Q: What chemical problem does this site on Calorimonas adulescens chorismate mutase pose?

A: It is a largely helical surface crowded with glutamates and aspartates, with a few hydrophobic and basic side chains among them. A binder has to cover charged groups that are otherwise comfortable in water.

Q: The target sequence is: MGDERMVRGIRGATTCENTAASIEEAVMELTSAMMEENDVAPEDVACIIYSVTSDIDAVFPASCARKLGLNNVALLDVQEMAKPGDLHHCIRALMLVNTDKRQDEMRFVYLREAEALRPDKVGK

The starting minibinder, 89 residues long, is: DDSGESDEERRKRGEKILAMLKKALNSDEVTVVRAAIKGLVRLARRMKNYEEALELLKEYLEKYKDNEELREALEWAIIMVEAFIRAAQ

Co-folded model of the target and the binder:
Amino acid sequence: MGDERMVRGIRGATTCENTAASIEEAVMELTSAMMEENDVAPEDVACIIYSVTSDIDAVFPASCARKLGLNNVALLDVQEMAKPGDLHHCIRALMLVNTDKRQDEMRFVYLREAEALRPDKVGK
Amino acid sequence: DDSGESDEERRKRGEKILAMLKKALNSDEVTVVRAAIKGLVRLARRMKNYEEALELLKEYLEKYKDNEELREALEWAIIMVEAFIRAAQ
């Protein structure tokens, strides 16, 4: 008998300039927004994977997320697949959380120019 | 009325997110504080506790009044939250 807590995935994306300050602000904004929109407390975040497009390299997104106080959360930065025509200056995030919410209740977060990546409005 | 229990759970998690943002609001780094200001405004819309958020923003405006960049960000945030209050009336 449990509280029906499951691991769920939350997608997020945003854009920024390729400077440490811009990346930091964008990552902190995106990460907190993903938590806020899904009612996720810091202790319920299992891990976050950040990807960056090839034109973003001034600082690690994970180091920026730690400044939000997520020091016990597993963080990984990866290179996004270089697909022609993809959005430029983009940071994507995959957040895995422990929650009692259903998979269809997850709210994906697309900020700034990354609103162009919202598949959930079209795919259903 | 069953929404009352869901709202209470949302409120409790929102308070934990608020605690996270408050630590960021007290950072020595301008970019961290500025990002936390945006987070506070978003959290206020999610929790609909606009008056509480407004009071907190005014408190930080006094703290950061001599930092032009943060002062401007806080003034903008206050304007936004005041607009949310008006729209909700």

How do the two meet?

A: Mainly through the binder's first two helices. All structures and effects described here come from computation, not from experiment. Each variant makes swaps in the incumbent, the best binder so far, and is compared with it.

Q: What happens with V32A+K38Y+L43Q?

A: It is computed to be strongly unfavorable. In the incumbent's helix 2, V32 rests against target M28 and K67, K38 forms a salt bridge with target E25, and L43 touches target E36. Losing nonpolar surface and a charge pair could both hurt, but the variant cannot be placed reliably, so its contacts are unknown.

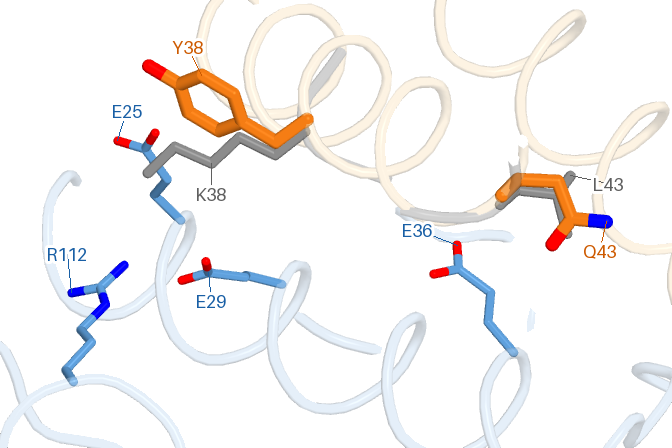
K38Y and L43Q are overlaid on the earlier pose near target E25, E29, E36 and R112, with old side chains gray, new ones orange and target residues blue. Only one of the repeated predictions is pictured each time, with dashes for its possible hydrogen bonds; a bond that most other predictions lack is treated as absent in the text.

Q: And K16N+I17Y+L43R?

A: The calculation strongly disfavors it and finds no dependable pose. On helix 1, K16 pairs with target E43, while I17 lies against target E36 and V40. Asparagine cannot keep the salt bridge and tyrosine may be too bulky, though neither effect can be separated from L43R.

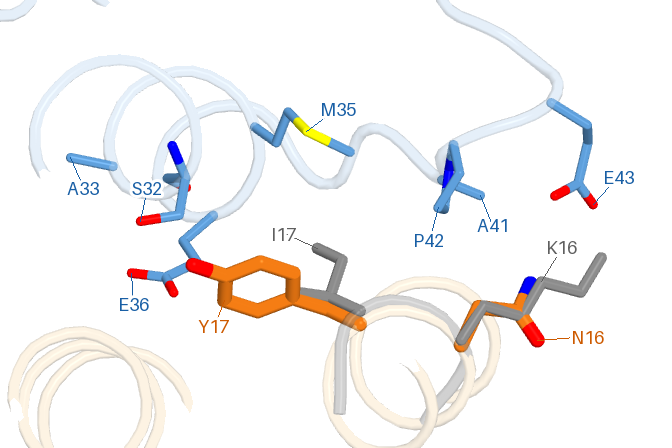
I17Y and K16N are overlaid on the earlier pose near target M35, E36, A41 and E43.

Q: How does T31I+M80L+A88S fare?

A: It is strongly disfavored, and its placement is uncertain. T31, on helix 2, touches target A21 and hydrogen-bonds to target E24, a bond isoleucine's side chain cannot make. The other swaps sit on helix 4, which has no lasting target contact, but they could affect the fold.

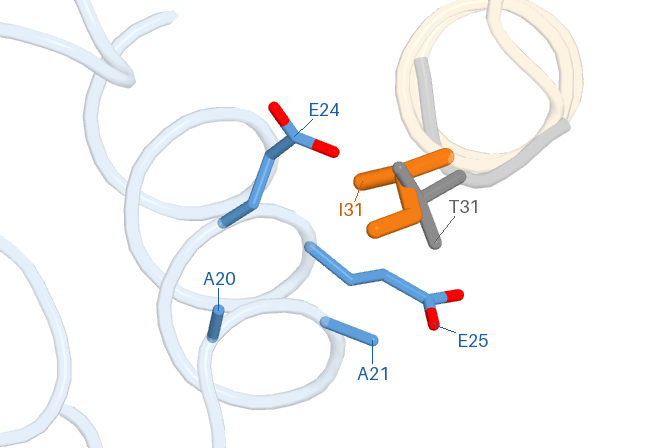
T31I is overlaid on the earlier pose beside target A21, E24 and E25.

Q: What about E9I+L21I+R34S+R46Y?

A: This variant is computed to be unfavorable. It loses the salt bridge from R34 to target E25, along with R46's bridge to target D39 and hydrogen bond to the target E37 backbone. The binder adopts a different pose, where none of the new residues makes steady contact. Any relief from removing E9's charge near target D100 appears insufficient.

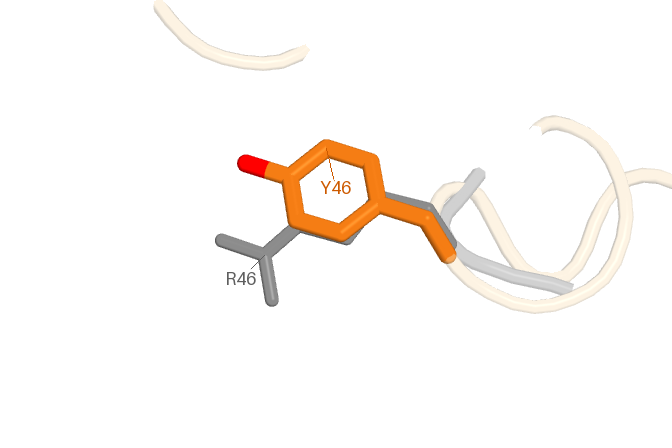
R46Y is shown with the old binder laid onto the new pose, with no target residue near enough to draw.

Q: What comes of T31G+K38R+L43N?

A: It is strongly disfavored by the calculation, and no reliable complex emerges. Arginine keeps the charge at position 38, but glycine removes the hydroxyl that bonds to target E24, and asparagine replaces the leucine against target E36. Both are also poor helix formers, which may unsettle helix 2.

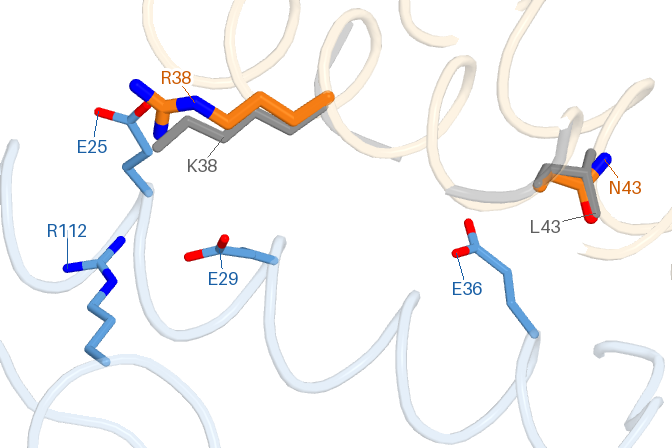
K38R and L43N are overlaid on the earlier pose near target E25, E29, E36 and R112.

Q: And S3N+R13K+T31A+L43H?

A: It is computed to be favorable and becomes the incumbent. K13, on helix 1, keeps the contact with target D39 and adds a salt bridge to target D44, despite nearby target R5. H43 adds a hydrogen bond to target E36, while A31 trades its bond to target E24 for packing. N3 makes no lasting contact. Elsewhere, K38 gains a bridge to target E29 and R42 loses one to target E36. The new polar pairings plausibly help, but no swap is isolated.

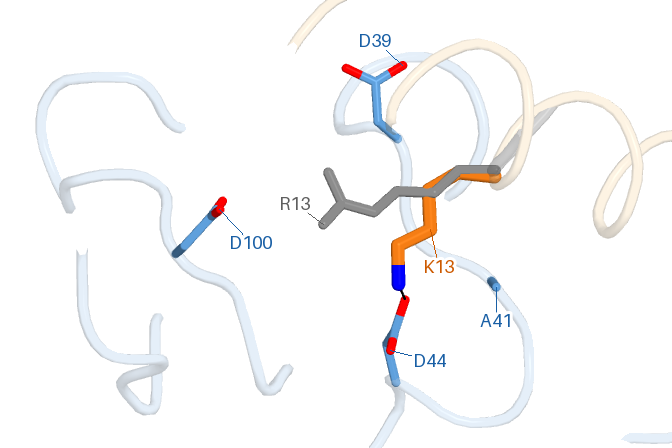
R13K is shown with target D39, A41, D44 and D100.

Q: What does R42H+R46A+M47N do?

A: The calculation strongly disfavors it. On helix 2, R42 pairs with target E37, and R46 pairs with target E37 and D39 while hydrogen-bonding to the target backbone. M47 only grazes target E36. Stripping both arginines from this acidic patch is a likely cause, although there is no trustworthy pose to inspect.

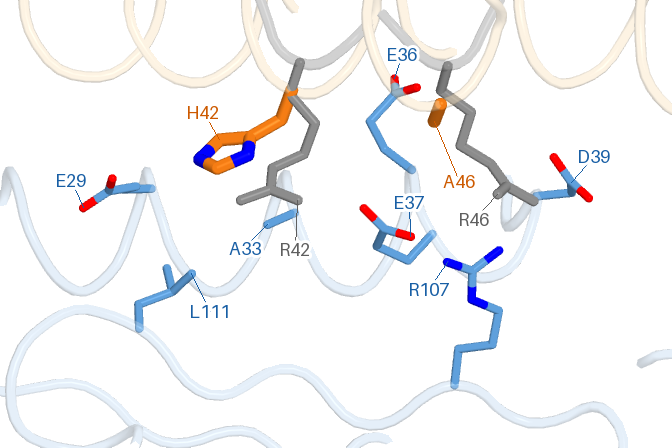
R46A and R42H are shown with target A33, E36, E37 and D39.

Q: How about A31S+R46I+N67H?

A: It is computed to be strongly unfavorable, with no settled pose. Isoleucine cannot reproduce R46's salt bridges or its hydrogen bonds to the backbone of target E36 and E37. Serine may also suit the helix less well than alanine. N67 is a loop residue without steady target contact.

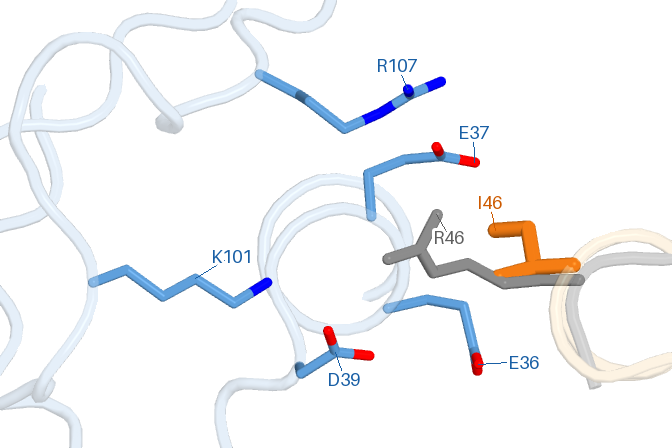
R46I is overlaid on the earlier pose near target E36, E37, D39, K101 and R107.

Q: What happens with D1S+E5M+A35G?

A: The calculation favors it, so all three swaps carry forward. In the N-terminal loop, M5 reaches target D39 and K101, where E5 has no stable partner. S1 stays free, and G35 on helix 2 only brushes target E25 and M28, which alanine packs against. The gain may reflect the methionine contact or the removal of two negative charges from a binder facing an acidic site.

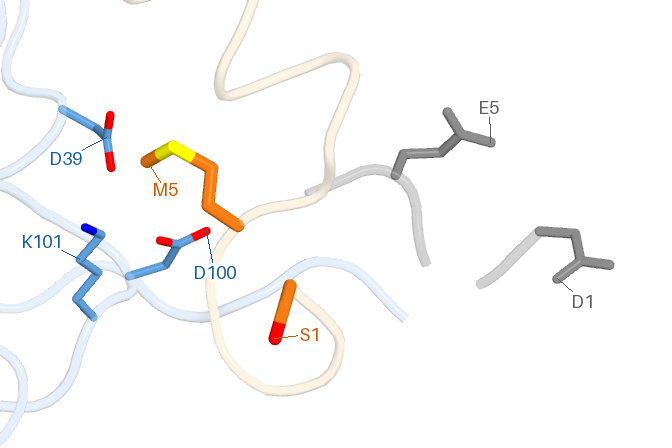
E5M and D1S are shown near target D39, D100 and K101, with the old binder laid onto the new pose.

Q: And K12R+A31P+M47Q?

A: This variant is computed to be favorable and takes over as incumbent. P31 keeps alanine's contacts with target A21 and E24 and adds target E25. Proline is often tolerated at the start of a helix, as here. Q47 makes a new hydrogen bond to target E36, although H43 loses a backbone hydrogen bond to that residue. R12 has no steady contact, so the other two swaps seem likelier contributors.

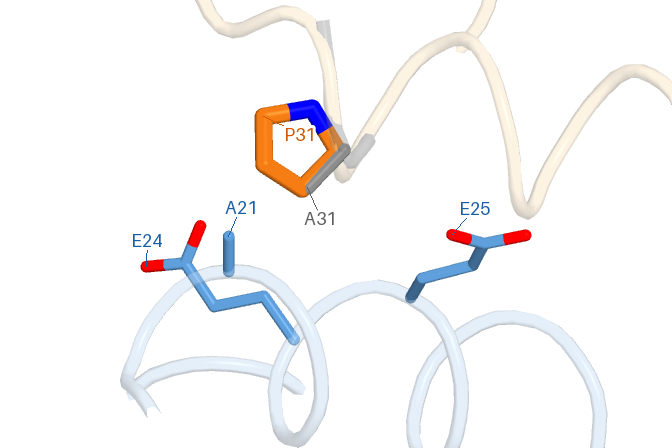
A31P is shown with target A21, E24 and E25.

Q: How does R10N+R34Q+R42Q compare?

A: It is disfavored. N10 on helix 1 still touches target D39, and Q34 still touches target E25, but both salt bridges disappear. Q42 loses the bridge to target E37 and only skims the surface, and M5 loses its contacts too. Neutral amides seem a poor substitute for positive charge here.

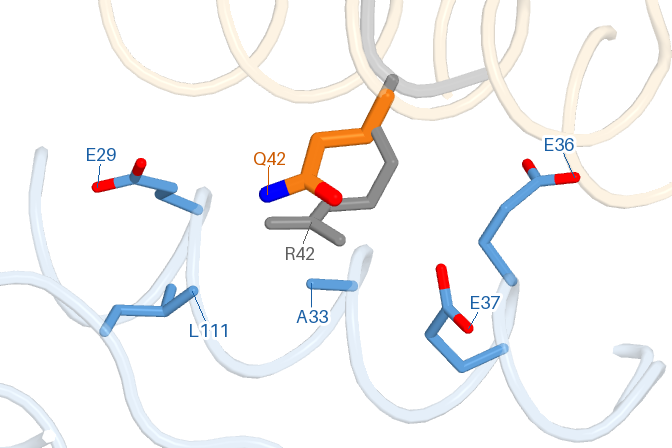
R42Q is shown with target E29, A33, E36, E37 and L111.

Q: What about K16V+I17M+M20W?

A: It is computed to be strongly unfavorable. On helix 1, W20 keeps methionine's contacts with target S32, M35, P42 and L68, reaches target L70, and hydrogen-bonds to the target L68 backbone. However, V16 loses the bridge to target E43, M17 shifts from target E36, D39 and V40 to target M35, and V32 leaves target M28 and K67. The large ring may gain local contact at its neighbors' expense.

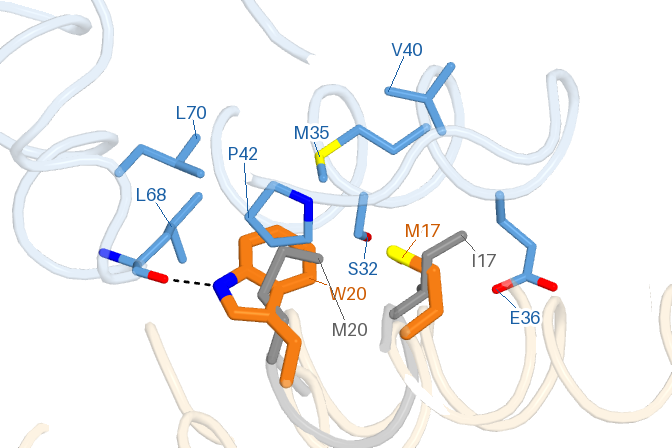
M20W and I17M are shown with target M35, V40, P42, L68 and L70.

Q: What comes of K13R+I17L+P31I?

A: The calculation strongly disfavors it. R13 keeps the bridge to target D44, I31 touches the same residues as proline, and L17 exchanges target D39 for target M35. R34 and K38 lose packing against target E25 and E29, respectively. These modest changes do not explain so large an effect.

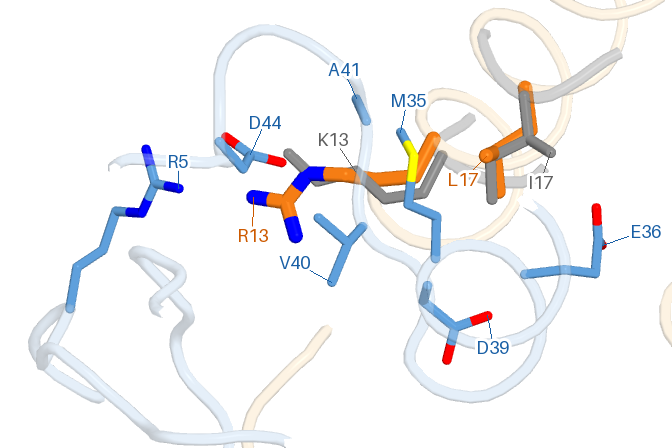
I17L and K13R are shown with target M35, E36, D39, V40 and D44.

Q: And M5K+M20A+H43R?

A: This one is computed to be unfavorable. A20 retains only target L68 from methionine's patch, and K5 loses target D39 and K101. R43 and R46 both gain salt bridges to target E36, but that apparently does not make up for the lost packing, which includes V32 against target M28.

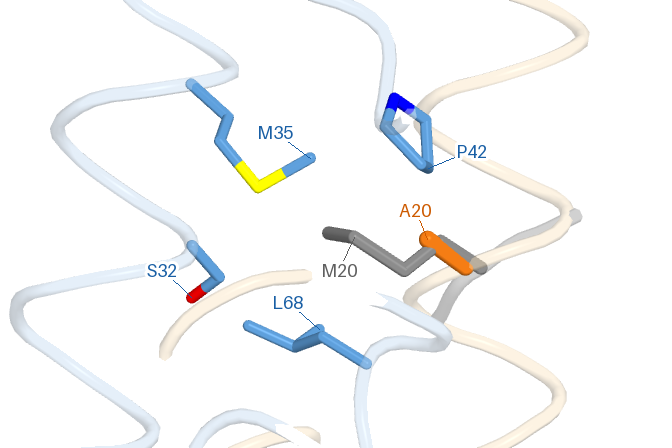
M20A is shown with target S32, M35, P42 and L68.

Q: How does E9Q+L21M+V32W fare?

A: It is strongly disfavored by the calculation. W32 keeps target K67 but touches target L68 instead of target M28, and I17 loses target D39. On helix 1, Q9 removes a like charge near target D100, and M21 makes only glancing contact. Tryptophan may be too large for valine's place, though it is not tested alone.

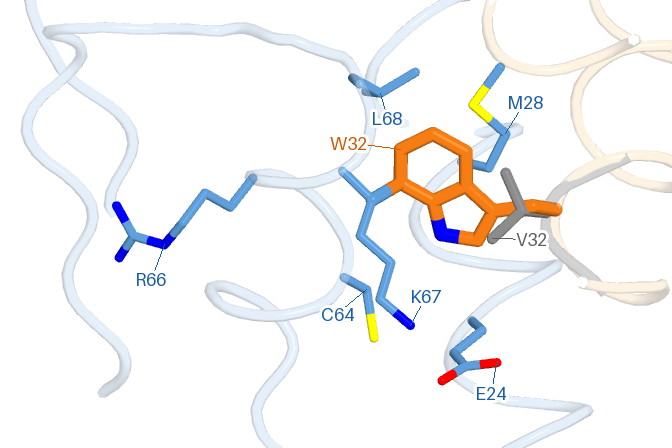
V32W is shown with target E24, M28, K67 and L68.

Q: What does K16L+R34M+K38R+R42E do?

A: The calculation disfavors it. L16 and M34 keep some packing but lose the bridges to target E43 and E25. E42 puts a negative charge beside target E37, formerly arginine's partner. R38 preserves lysine's contacts, so the other charge changes are the more plausible cause.

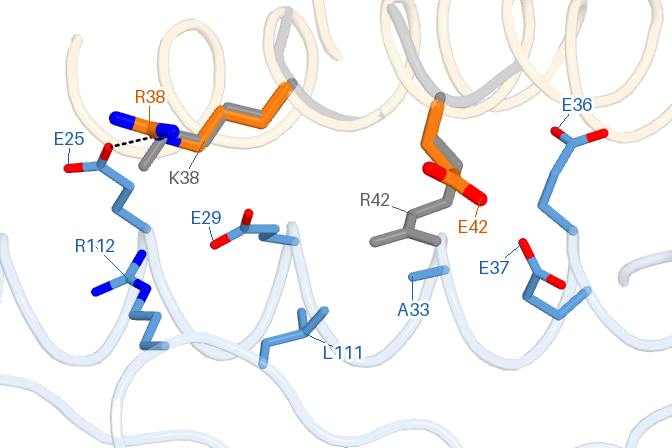
K38R and R42E are shown with target E25, E29, E37 and R112.

Q: Which design comes out best overall?

A: The one carrying D1S+S3N+E5M+K12R+R13K+T31P+A35G+L43H+M47Q. It is strongly favored over the start, and its interface is predicted with confidence.

Its sequence is: SDNGMSDEERRRKGEKILAMLKKALNSDEVPVVRGAIKGLVRHARRQKNYEEALELLKEYLEKYKDNEELREALEWAIIMVEAFIRAAQ

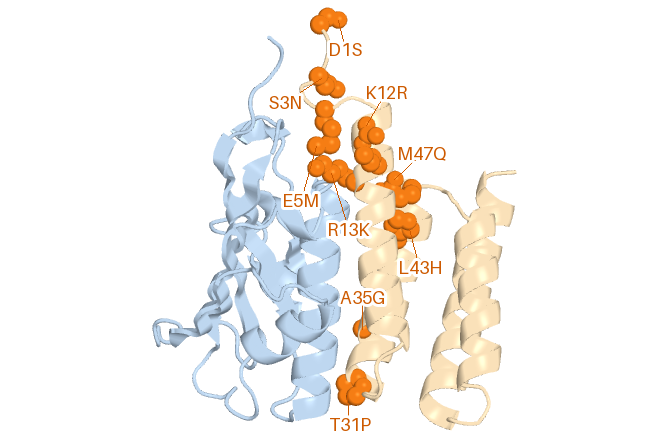
The whole final complex shows the target in pale blue and the binder in pale orange, with side chains that differ from the start as orange spheres.

Q: So what does this target want from a binder?

A: The predictions favor positive side chains facing its acids: R10, K13 and K16 toward target D39, D44 and E43, then R34 and K38 toward target E25, and R42 and R46 toward target E37. They also favor medium-sized nonpolar residues, with I17 against target V40, M20 among target M35, P42 and L68, and V32 against target M28.

Favored variants have a compact alanine or proline at binder position 31, methionine at 5, and hydrogen-bonding H43 and Q47 beside target E36. Polarity alone may not suffice at 43, since glutamine, asparagine and arginine appear there only in disfavored variants.

The predictions argue against neutralizing or reversing the binder's salt-bridging charges, replacing I17, or making M20 or V32 much larger or smaller. Because every swap comes in a group, these preferences for single positions remain inferences.